Target, a DUF424 domain-containing protein from the DPANN group: MELAIKIHSSYRNVVALADLDLVGKKFEQDKRQLDIRENFYQEKTITQEEAIQLLQQQADQDSTFNIVGPKAIETAKQAGVISEANTCTVDNIPFALKLA
Starting antibody, heavy then light variable domain: VH: EVQLQESGPSLVKPSQTLSLTCSVTGDSRTIPRWSWIRKFPGNKLEYMGYISSDGSTYYHPSLKSRISITRDTSKNQYYLQLNSVTTEDTATYYCASKSGSVWGAGTTVTVSS VL: DIVLTQSPATLSVTPGDSVSLSCRASQSISTLLHWYQQKSHESPRLLIKYTNQLESGIPSRFSGSGSGTDFTLSINSVETEDFGMYFCQQRLNLPWTFGGGTKLEIK

Modelled complex:
Amino acid sequence: MELAIKIHSSYRNVVALADLDLVGKKFEQDKRQLDIRENFYQEKTITQEEAIQLLQQQADQDSTFNIVGPKAIETAKQAGVISEANTCTVDNIPFALKLA
Amino acid sequence: EVQLQESGPSLVKPSQTLSLTCSVTGDSRTIPRWSWIRKFPGNKLEYMGYISSDGSTYYHPSLKSRISITRDTSKNQYYLQLNSVTTEDTATYYCASKSGSVWGAGTTVTVSS
Amino acid sequence: DIVLTQSPATLSVTPGDSVSLSCRASQSISTLLHWYQQKSHESPRLLIKYTNQLESGIPSRFSGSGSGTDFTLSINSVETEDFGMYFCQQRLNLPWTFGGGTKLEIK
Repeated sequence: MELAIKIHSSYRNVVALADLDLVGKKFEQDKRQLDIRENFYQEKTITQEEAIQLLQQQADQDSTFNIVGPKAIETAKQAGVISEANTCTVDNIPFALKLA
Repeated sequence: EVQLQESGPSLVKPSQTLSLTCSVTGDSRTIPRWSWIRKFPGNKLEYMGYISSDGSTYYHPSLKSRISITRDTSKNQYYLQLNSVTTEDTATYYCASKSGSVWGAGTTVTVSS
Repeated sequence: DIVLTQSPATLSVTPGDSVSLSCRASQSISTLLHWYQQKSHESPRLLIKYTNQLESGIPSRFSGSGSGTDFTLSINSVETEDFGMYFCQQRLNLPWTFGGGTKLEIK
């Protein structure tokens, strides 16, 4: 299973992780939108296992997380970076924004 | 430069609640994500759970009905509460960073009548 | 839960020997394995992260290898301060379980 990832360097890094097959798509529900832009989520592709390690290392560095898609969300939960309480949906697409 | 120190009772009676404190110093540059781990007689280590920066927790499934991990960020302290203890909870208890890179000295708790 | 089996339980060596400690997982854990050292009357110390990443401040005589289910901690030319317990821990699935340990002792 492969995922799209991009790490945005800043004072607190932003780790953008998405299901590879969702990159480039847009989802809308009511007044909310998920716009899964390639330039934000995809610098490279990684496997699920590589993502788990990278997410854990980034969490240790106080990074923030922007995670979109069912495969990406499951990976982040497995890594212990997010919980079910952090997860929301737009048009049945799960996502999580974790600032801490 | 981050230092962790566990404190609390060394003896607890069966059926009572075990309460431990982890005090963190030198933490101005470190992420406040902390774990509790215990070591039983016989060198068996058990990962009990953690608390993350946003206050969210994870608990080992076998402990989920009895365990609570909480914090007071103003005091830079993290707490373990384990209810309804038995002699099988006798162990050395450690607080540690979630990454495992920093550990406290440990505190030995005996559960006995 | 993922079970980690460490072998041997005890390894007796002379300072200067090179040694290998084994950790075997009950299912594949990819490379998500940490190694810790615990000396008598001390807390555990992280040696190696993610199979082969040496923690800052750990001597280069320590190294790790493996993937999947079979992992090795190697110590090239054991020094007197290296005697103690060694534990592996998997980080793939919560709860992050530990192995039973290997005691490295002086012959």

Q: Where does the antibody sit, and how are its residues numbered?

A: The site on the target combines a helix running from E49 to D60, the loop at Q61 and D62, the end of a second helix near Q78 with the turn at G80 to S83, nearby N86, and the chain's last residues, K98 to A100. In the starting model, the light chain lies mostly along the first helix: L32 packs on target I52 and Q53, and Y50 packs on Q53 and Q57 while hydrogen-bonding Q56. The heavy chain covers the neighboring surface, with R33 pairing with target D60 and D54 with target K98. Numbering is sequential along each chain, not an antibody scheme.

Q: What kind of evidence follows?

A: Structures and outcomes alike are computed, not measured: a structure prediction model scores each modelled interface, and whether any of these antibodies really binds is unknown. Each round starts from the baseline, the best design so far.

## Round 1: light L32F and N93Y

Q: Light L32, in CDR-L1, packs on target I52 and Q53. Light N93, in CDR-L3, hydrogen-bonds target Q78. What happens when both become aromatic, through L32F and N93Y?

A: The pair is computed to be unfavorable, and the baseline stays as it was. The model does not place the new side chains reliably, so no new contacts can be described. Both rings are larger than what they replace and may fit poorly, but the round cannot say which substitution matters more.

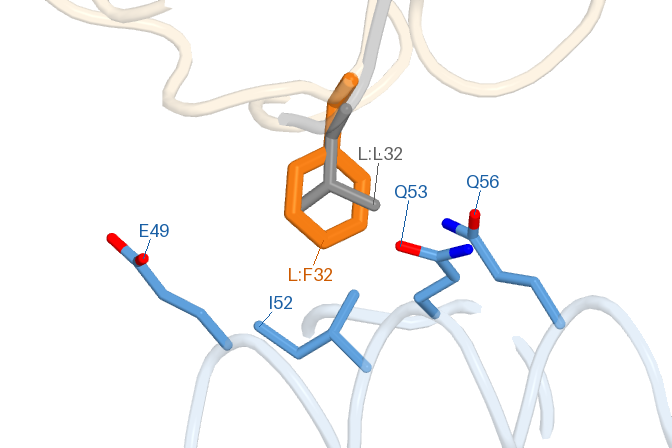
Close-up of light L32F near target E49, I52, Q53 and Q56, with the old side chain in gray, the new one in orange and the target's residues in blue. In every panel, a dashed line is a polar contact in that particular model; only those that persist from model to model count as bonds in the text.

## Round 2: heavy I31V and light L32R

Q: Heavy I31, in CDR-H1, only grazes target D60 and D62, while light L32 packs on target I52 and Q53. How does the complex respond to I31V, a small trim, together with L32R, which swaps a greasy side chain for a long charged one?

A: This combination is predicted to destabilize the complex strongly, so neither substitution is kept. The variant's pose is too uncertain to read contacts from. A likely contributor is the charge brought next to target I52, though the two changes are not separated.

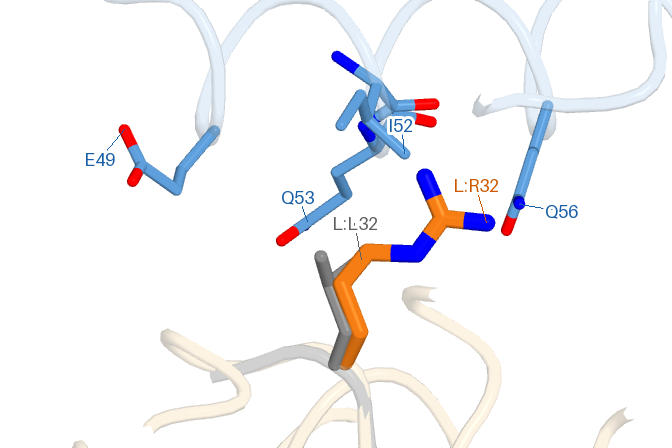
Close-up of light L32R, laid onto the earlier design's pose, with target E49, I52, Q53 and Q56.

## Round 3: heavy S56Y and light L92I

Q: Heavy S56, in CDR-H2, lies at the edge of target K98. Light L92, in CDR-L3, lightly touches target I52 and Q78. What do S56Y, a much bulkier residue, and L92I, a change of shape only, do together?

A: They are computed to be unfavorable, and the baseline is unchanged. Again the model commits to no dependable arrangement. Tyrosine's added bulk could be hard to accommodate, but the contacts neither show this nor divide the blame.

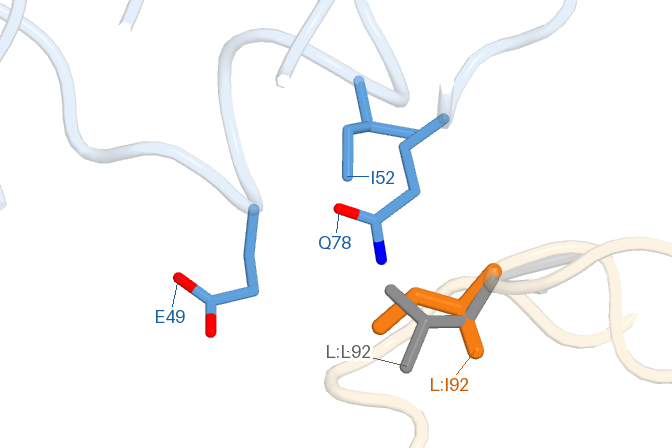
Close-up of light L92I, laid onto the earlier design's pose, with target E49, I52 and Q78.

## Round 4: heavy I31K and S99H

Q: Heavy I31 sits loosely by target D60 and D62, and heavy S99, in CDR-H3, makes slight contact with D60. Both neighbors are acidic. What comes of I31K and S99H?

A: The result is computed to be neutral, and the baseline stands. H99 now packs on target Q56 and D60, but K31 finds no lasting partner, and heavy R33 gives up its salt bridge with D60. The new packing may simply be offset by that lost charge pair.

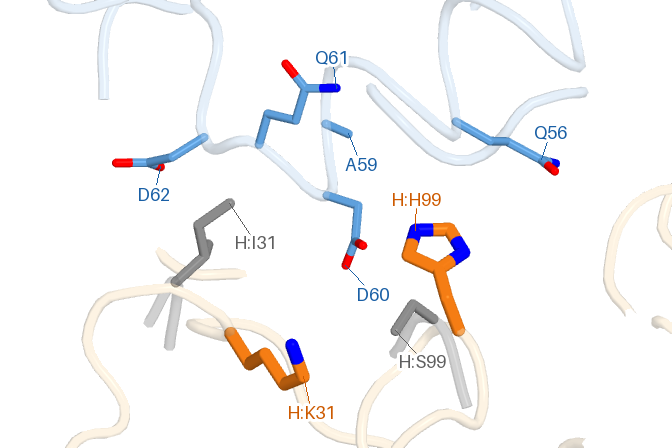
Close-up of heavy I31K and S99H with target Q56, A59, D60, Q61 and D62.

## Round 5: light R91N

Q: Light R91, in CDR-L3, hydrogen-bonds target Q56 through its own backbone, not its side chain. What changes when R91N shortens the side chain and removes its charge?

A: R91N is predicted to destabilize the complex by a wide margin and is not carried forward. The new residue has no trustworthy placement. Asparagine has the same backbone groups, so the known contact does not explain the size of the loss.

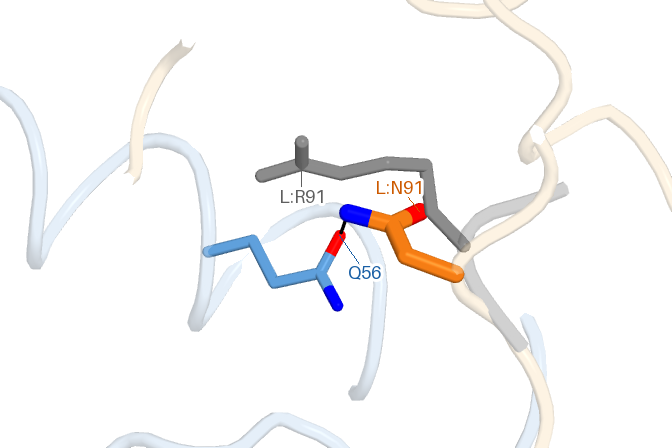
Close-up of light R91N with target Q56.

## Round 6: heavy K98A

Q: Heavy K98, in CDR-H3, uses its side chain to hydrogen-bond the backbone of target G80. What is the effect of K98A, which removes that long, charged side chain?

A: The substitution is computed to be favorable, and A98 joins the baseline. Alanine makes no steady contact of its own and the bond to G80 is gone, but neighboring heavy S99 now packs on target D60. Perhaps the smaller residue lets the loop settle more comfortably.

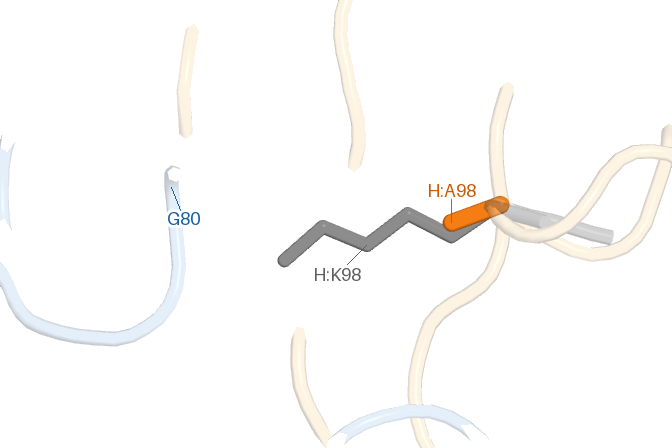
Close-up of heavy K98A with target G80.

## Round 7: heavy S52D

Q: Heavy S52, in CDR-H2, just reaches target K98, which is already paired with heavy D54. What does S52D do by placing a second acid nearby?

A: It is predicted to stabilize the complex, so D52 is carried forward with A98. D52 forms a salt bridge with target K98, while D54 loses its own. The count of salt bridges is therefore unchanged; position 52 may simply be the better place for the negative charge.

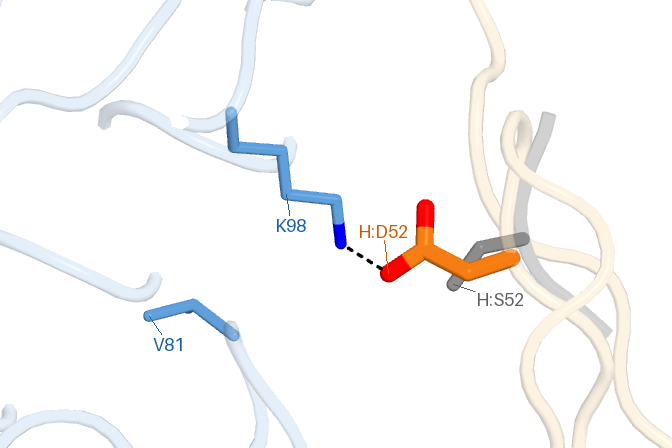
Close-up of heavy S52D with target V81 and K98.

## Round 8: heavy P32E

Q: Heavy P32, in CDR-H1, packs on target D62. How does the interface take P32E, which puts a negative charge there?

A: P32E is computed to be strongly unfavorable, and P32 stays in the baseline. E32 does find a salt bridge with target R12, but it also sits close to the like-charged D62, and heavy R33 loses its salt bridge with D60. Repulsion between acids is the likely problem.

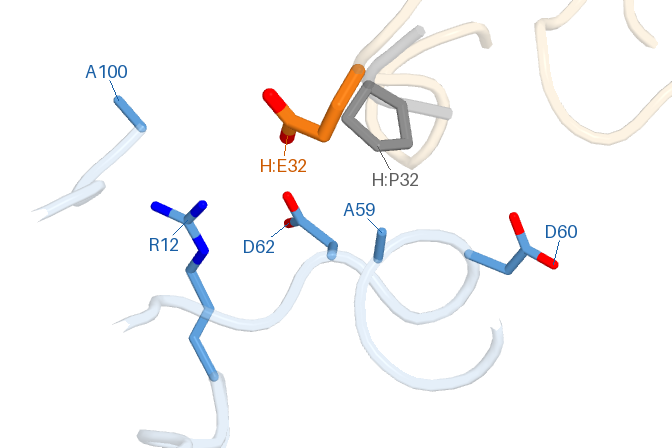
Close-up of heavy P32E with target R12, A59, D60, D62 and A100.

## Round 9: light L32H

Q: Light L32 still packs on target I52 and Q53. What does L32H, tried alone, do with a ring that is also polar?

A: The complex is predicted to be strongly destabilized, and L32 remains. H32 keeps the packing on I52 and Q53 and even gains a hydrogen bond to the backbone of target E49, while light T31 loses its bond to Q53. The added polarity may suit the contact with I52 less well than leucine does.

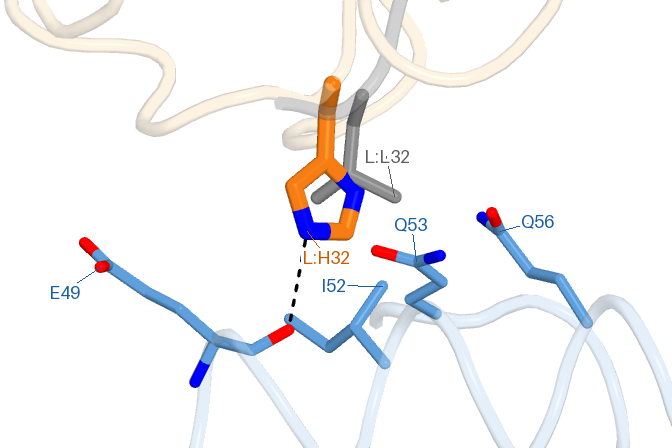
Close-up of light L32H with target E49, I52, Q53 and Q56.

## Round 10: light S30D and L92V

Q: Light S30, in CDR-L1, packs on target E49, and light L92 touches I52 and Q78 lightly. What follows from S30D, which adds an acid, and L92V, which trims a greasy side chain?

A: Together they are computed to be strongly unfavorable, and both are dropped. No reliable pose emerges. An acid beside E49 would be expected to meet repulsion, although L92V may share in the loss.

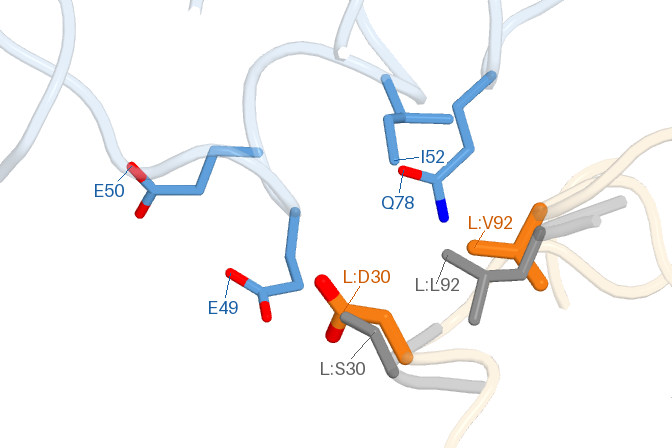
Close-up of light S30D and L92V with target E49, E50, I52 and Q78.

## Round 11: light Y50S

Q: Light Y50, in CDR-L2, packs on target Q53 and Q57 and hydrogen-bonds Q56. What is left when Y50S removes the aromatic ring but keeps a hydroxyl?

A: Very little, by this prediction: the substitution is computed to destabilize the complex strongly, and Y50 is kept. The model gives S50 no dependable position. Serine is probably too small to replace the ring's broad packing.

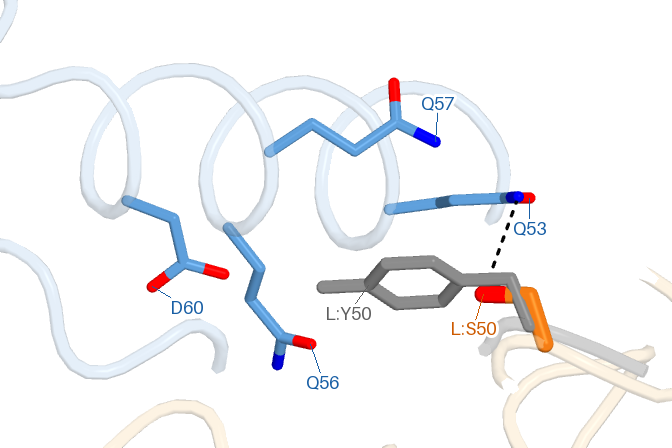
Close-up of light Y50S with target Q53, Q56, Q57 and D60.

## Round 12: light S30R

Q: Light S30 packs on target E49. What does S30R achieve by offering that acid a positive charge?

A: It is computed to be unfavorable, and the baseline does not move. R30 still packs on E49, but no salt bridge appears. The longer side chain may therefore bring bulk without the charge pairing that could repay it.

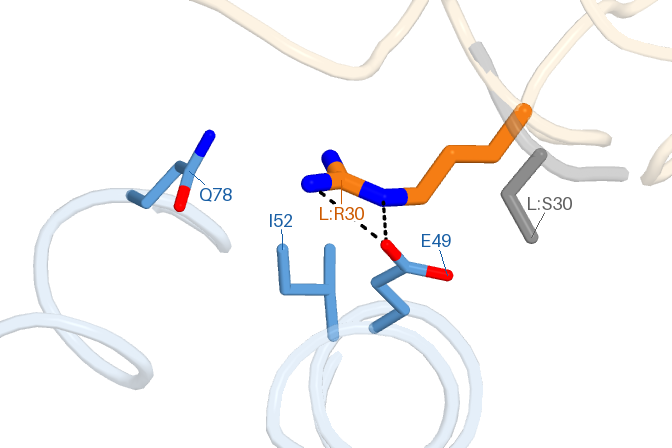
Close-up of light S30R with target E49, I52 and Q78.

## Round 13: light Y50F and Q53P

Q: Light Y50 packs on target Q53 and Q57 and bonds Q56; light Q53, also in CDR-L2, hydrogen-bonds target Q57. What happens when Y50F keeps the ring but drops the hydroxyl, and Q53P removes a polar side chain?

A: Predicted stability is about the same, so the baseline keeps both original residues. F50 packs on target Q53, Q56 and Q57, P53 holds no steady contact, and light K49 gains a salt bridge with D60. The retained ring and the new charge pair may together offset the lost hydrogen bonds.

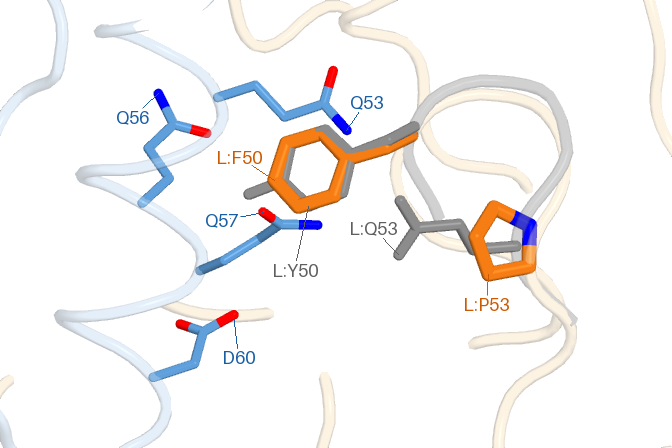
Close-up of light Y50F and Q53P with target Q53, Q56, Q57 and D60.

## Round 14: heavy S56G and light L32F

Q: In the current baseline, heavy S56 skims target S83 and N86, and light L32 packs on I52 and Q53. What do S56G, which removes a side chain, and L32F, now without N93Y, do together?

A: The pair is predicted to destabilize the complex, and neither is adopted. F32 packs on target E49, I52 and Q53, and light S30 trades its packing on E49 for a hydrogen bond. G56 touches nothing steadily, while light T31 and Q53 lose their bonds to target Q53 and Q57. The larger ring may disturb its neighbors, but S56G could contribute too.

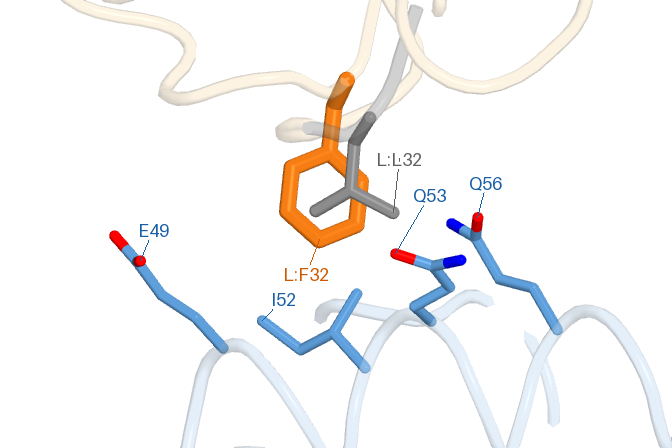
Close-up of light L32F with target E49, I52, Q53 and Q56.

## Round 15: light S30T and L32T

Q: Light S30 packs on target E49 and light L32 on I52 and Q53. What if both become threonine, slightly larger at 30 but smaller and more polar at 32?

A: This is computed to be strongly unfavorable, and both original residues stay. The model offers no settled pose. Loss of greasy surface at 32 is a plausible cause, though S30T is not tested apart from it.

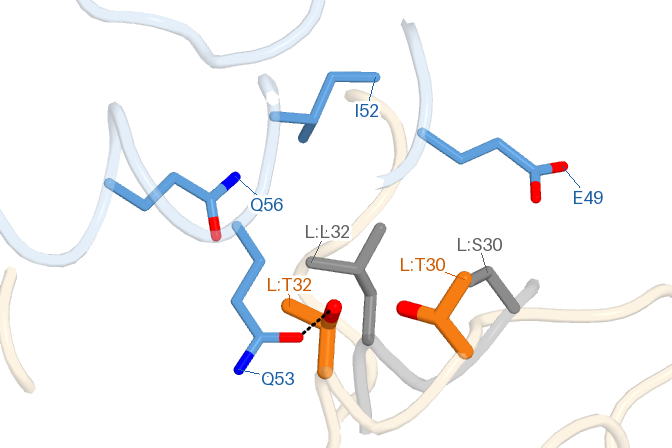
Close-up of light S30T and L32T with target E49, I52, Q53 and Q56.

## Round 16: heavy P32K and W34P

Q: Heavy P32 packs on target D62, while heavy W34, also in CDR-H1, has no steady target contact. What do P32K, which adds a positive charge, and W34P bring?

A: The pair is predicted to stabilize the complex, and both enter the baseline. K32 packs on D60 and forms a salt bridge with D62; P34 remains out of contact. Light N93 now packs on Q78, while light T31 loses its bond to Q53. Opposite charge near D62 is a likely benefit, but W34P's share is unknown.

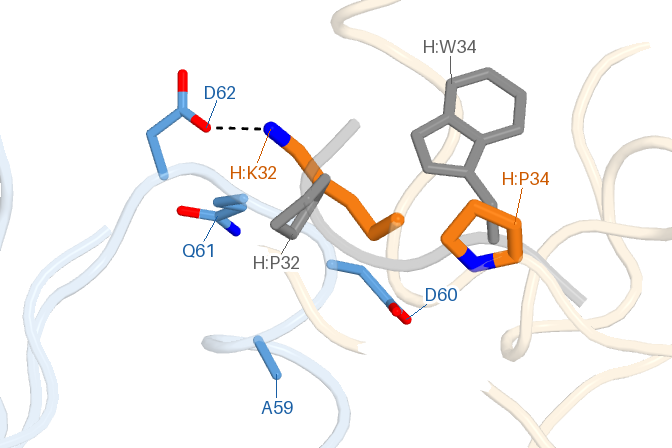
Close-up of heavy P32K and W34P with target A59, D60, Q61 and D62.

## Round 17: heavy T30R and S53H

Q: Heavy T30, in CDR-H1, has no steady target contact, and heavy S53, in CDR-H2, brushes target L99 and A100. What do T30R and S53H do at the end of the target chain?

A: They are computed to be favorable, and both are carried forward. H53 packs on target K98 and A100 and hydrogen-bonds the backbone of L99, whereas R30 makes no steady contact. Heavy S56 gains a bond to K98 and light L94 packs on G80, though light L92 loses its backbone bond to Q78. Histidine's greater reach probably helps, but the two substitutions are untested apart.

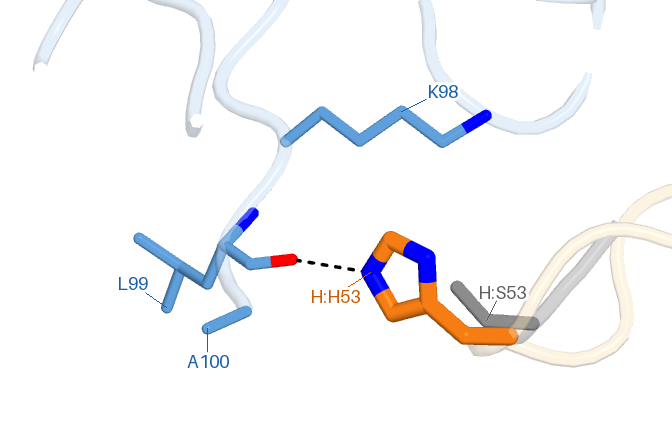
Close-up of heavy S53H with target K98, L99 and A100.

## The final design

Q: Which design is best overall?

A: It is the last baseline, carrying heavy K98A, S52D, P32K, W34P, T30R and S53H, with the light chain unchanged. It is predicted to be far more favorable than the start, with a confidently modelled interface.

Final antibody, heavy then light variable domain: VH: EVQLQESGPSLVKPSQTLSLTCSVTGDSRRIKRPSWIRKFPGNKLEYMGYIDHDGSTYYHPSLKSRISITRDTSKNQYYLQLNSVTTEDTATYYCASASGSVWGAGTTVTVSS VL: DIVLTQSPATLSVTPGDSVSLSCRASQSISTLLHWYQQKSHESPRLLIKYTNQLESGIPSRFSGSGSGTDFTLSINSVETEDFGMYFCQQRLNLPWTFGGGTKLEIK

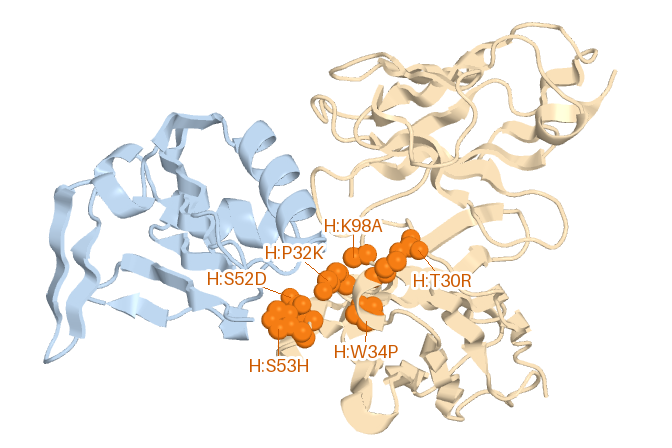
The whole final complex, with the target in pale blue, the binder in pale orange and the side chains that differ from the start as orange spheres.

## What this target wants from a binder

Q: Which positions carry the interface, and what should each hold?

A: On the light chain, the predictions favor leucine at 32, against target I52 and Q53. Histidine alone loses heavily there, and phenylalanine, arginine and threonine all lose in combinations. They also favor an aromatic ring at 50, since serine fails while phenylalanine, paired with Q53P, holds level. Serine at 30 outperforms arginine, and the pairs containing aspartate or threonine there also lose. R91 is worth keeping, though its visible contact does not explain why.

On the heavy chain, the predictions favor charges that complement the target: an acid at 52 for target K98, and a base rather than an acid at 32, near D60 and D62. The support for lysine at 32 comes from a pair, while the case against glutamate is isolated. R33 also pairs with D60 in the final model. Histidine at 53 looks useful against the chain's end, with the doubt that T30R came with it. Alanine at 98 is favored over lysine, a reminder that losing a hydrogen bond need not cost predicted stability.

Q: What is best avoided?

A: The predictions advise against acids beside D62, polar or charged replacements for light L32, and loss of the ring at light Y50. Changes at heavy S56 and light L92 appear only in losing pairs, so caution there is reasonable but unproven. A new contact alone is no guarantee: light H32 and heavy E32 both gain one and are still predicted to do much worse.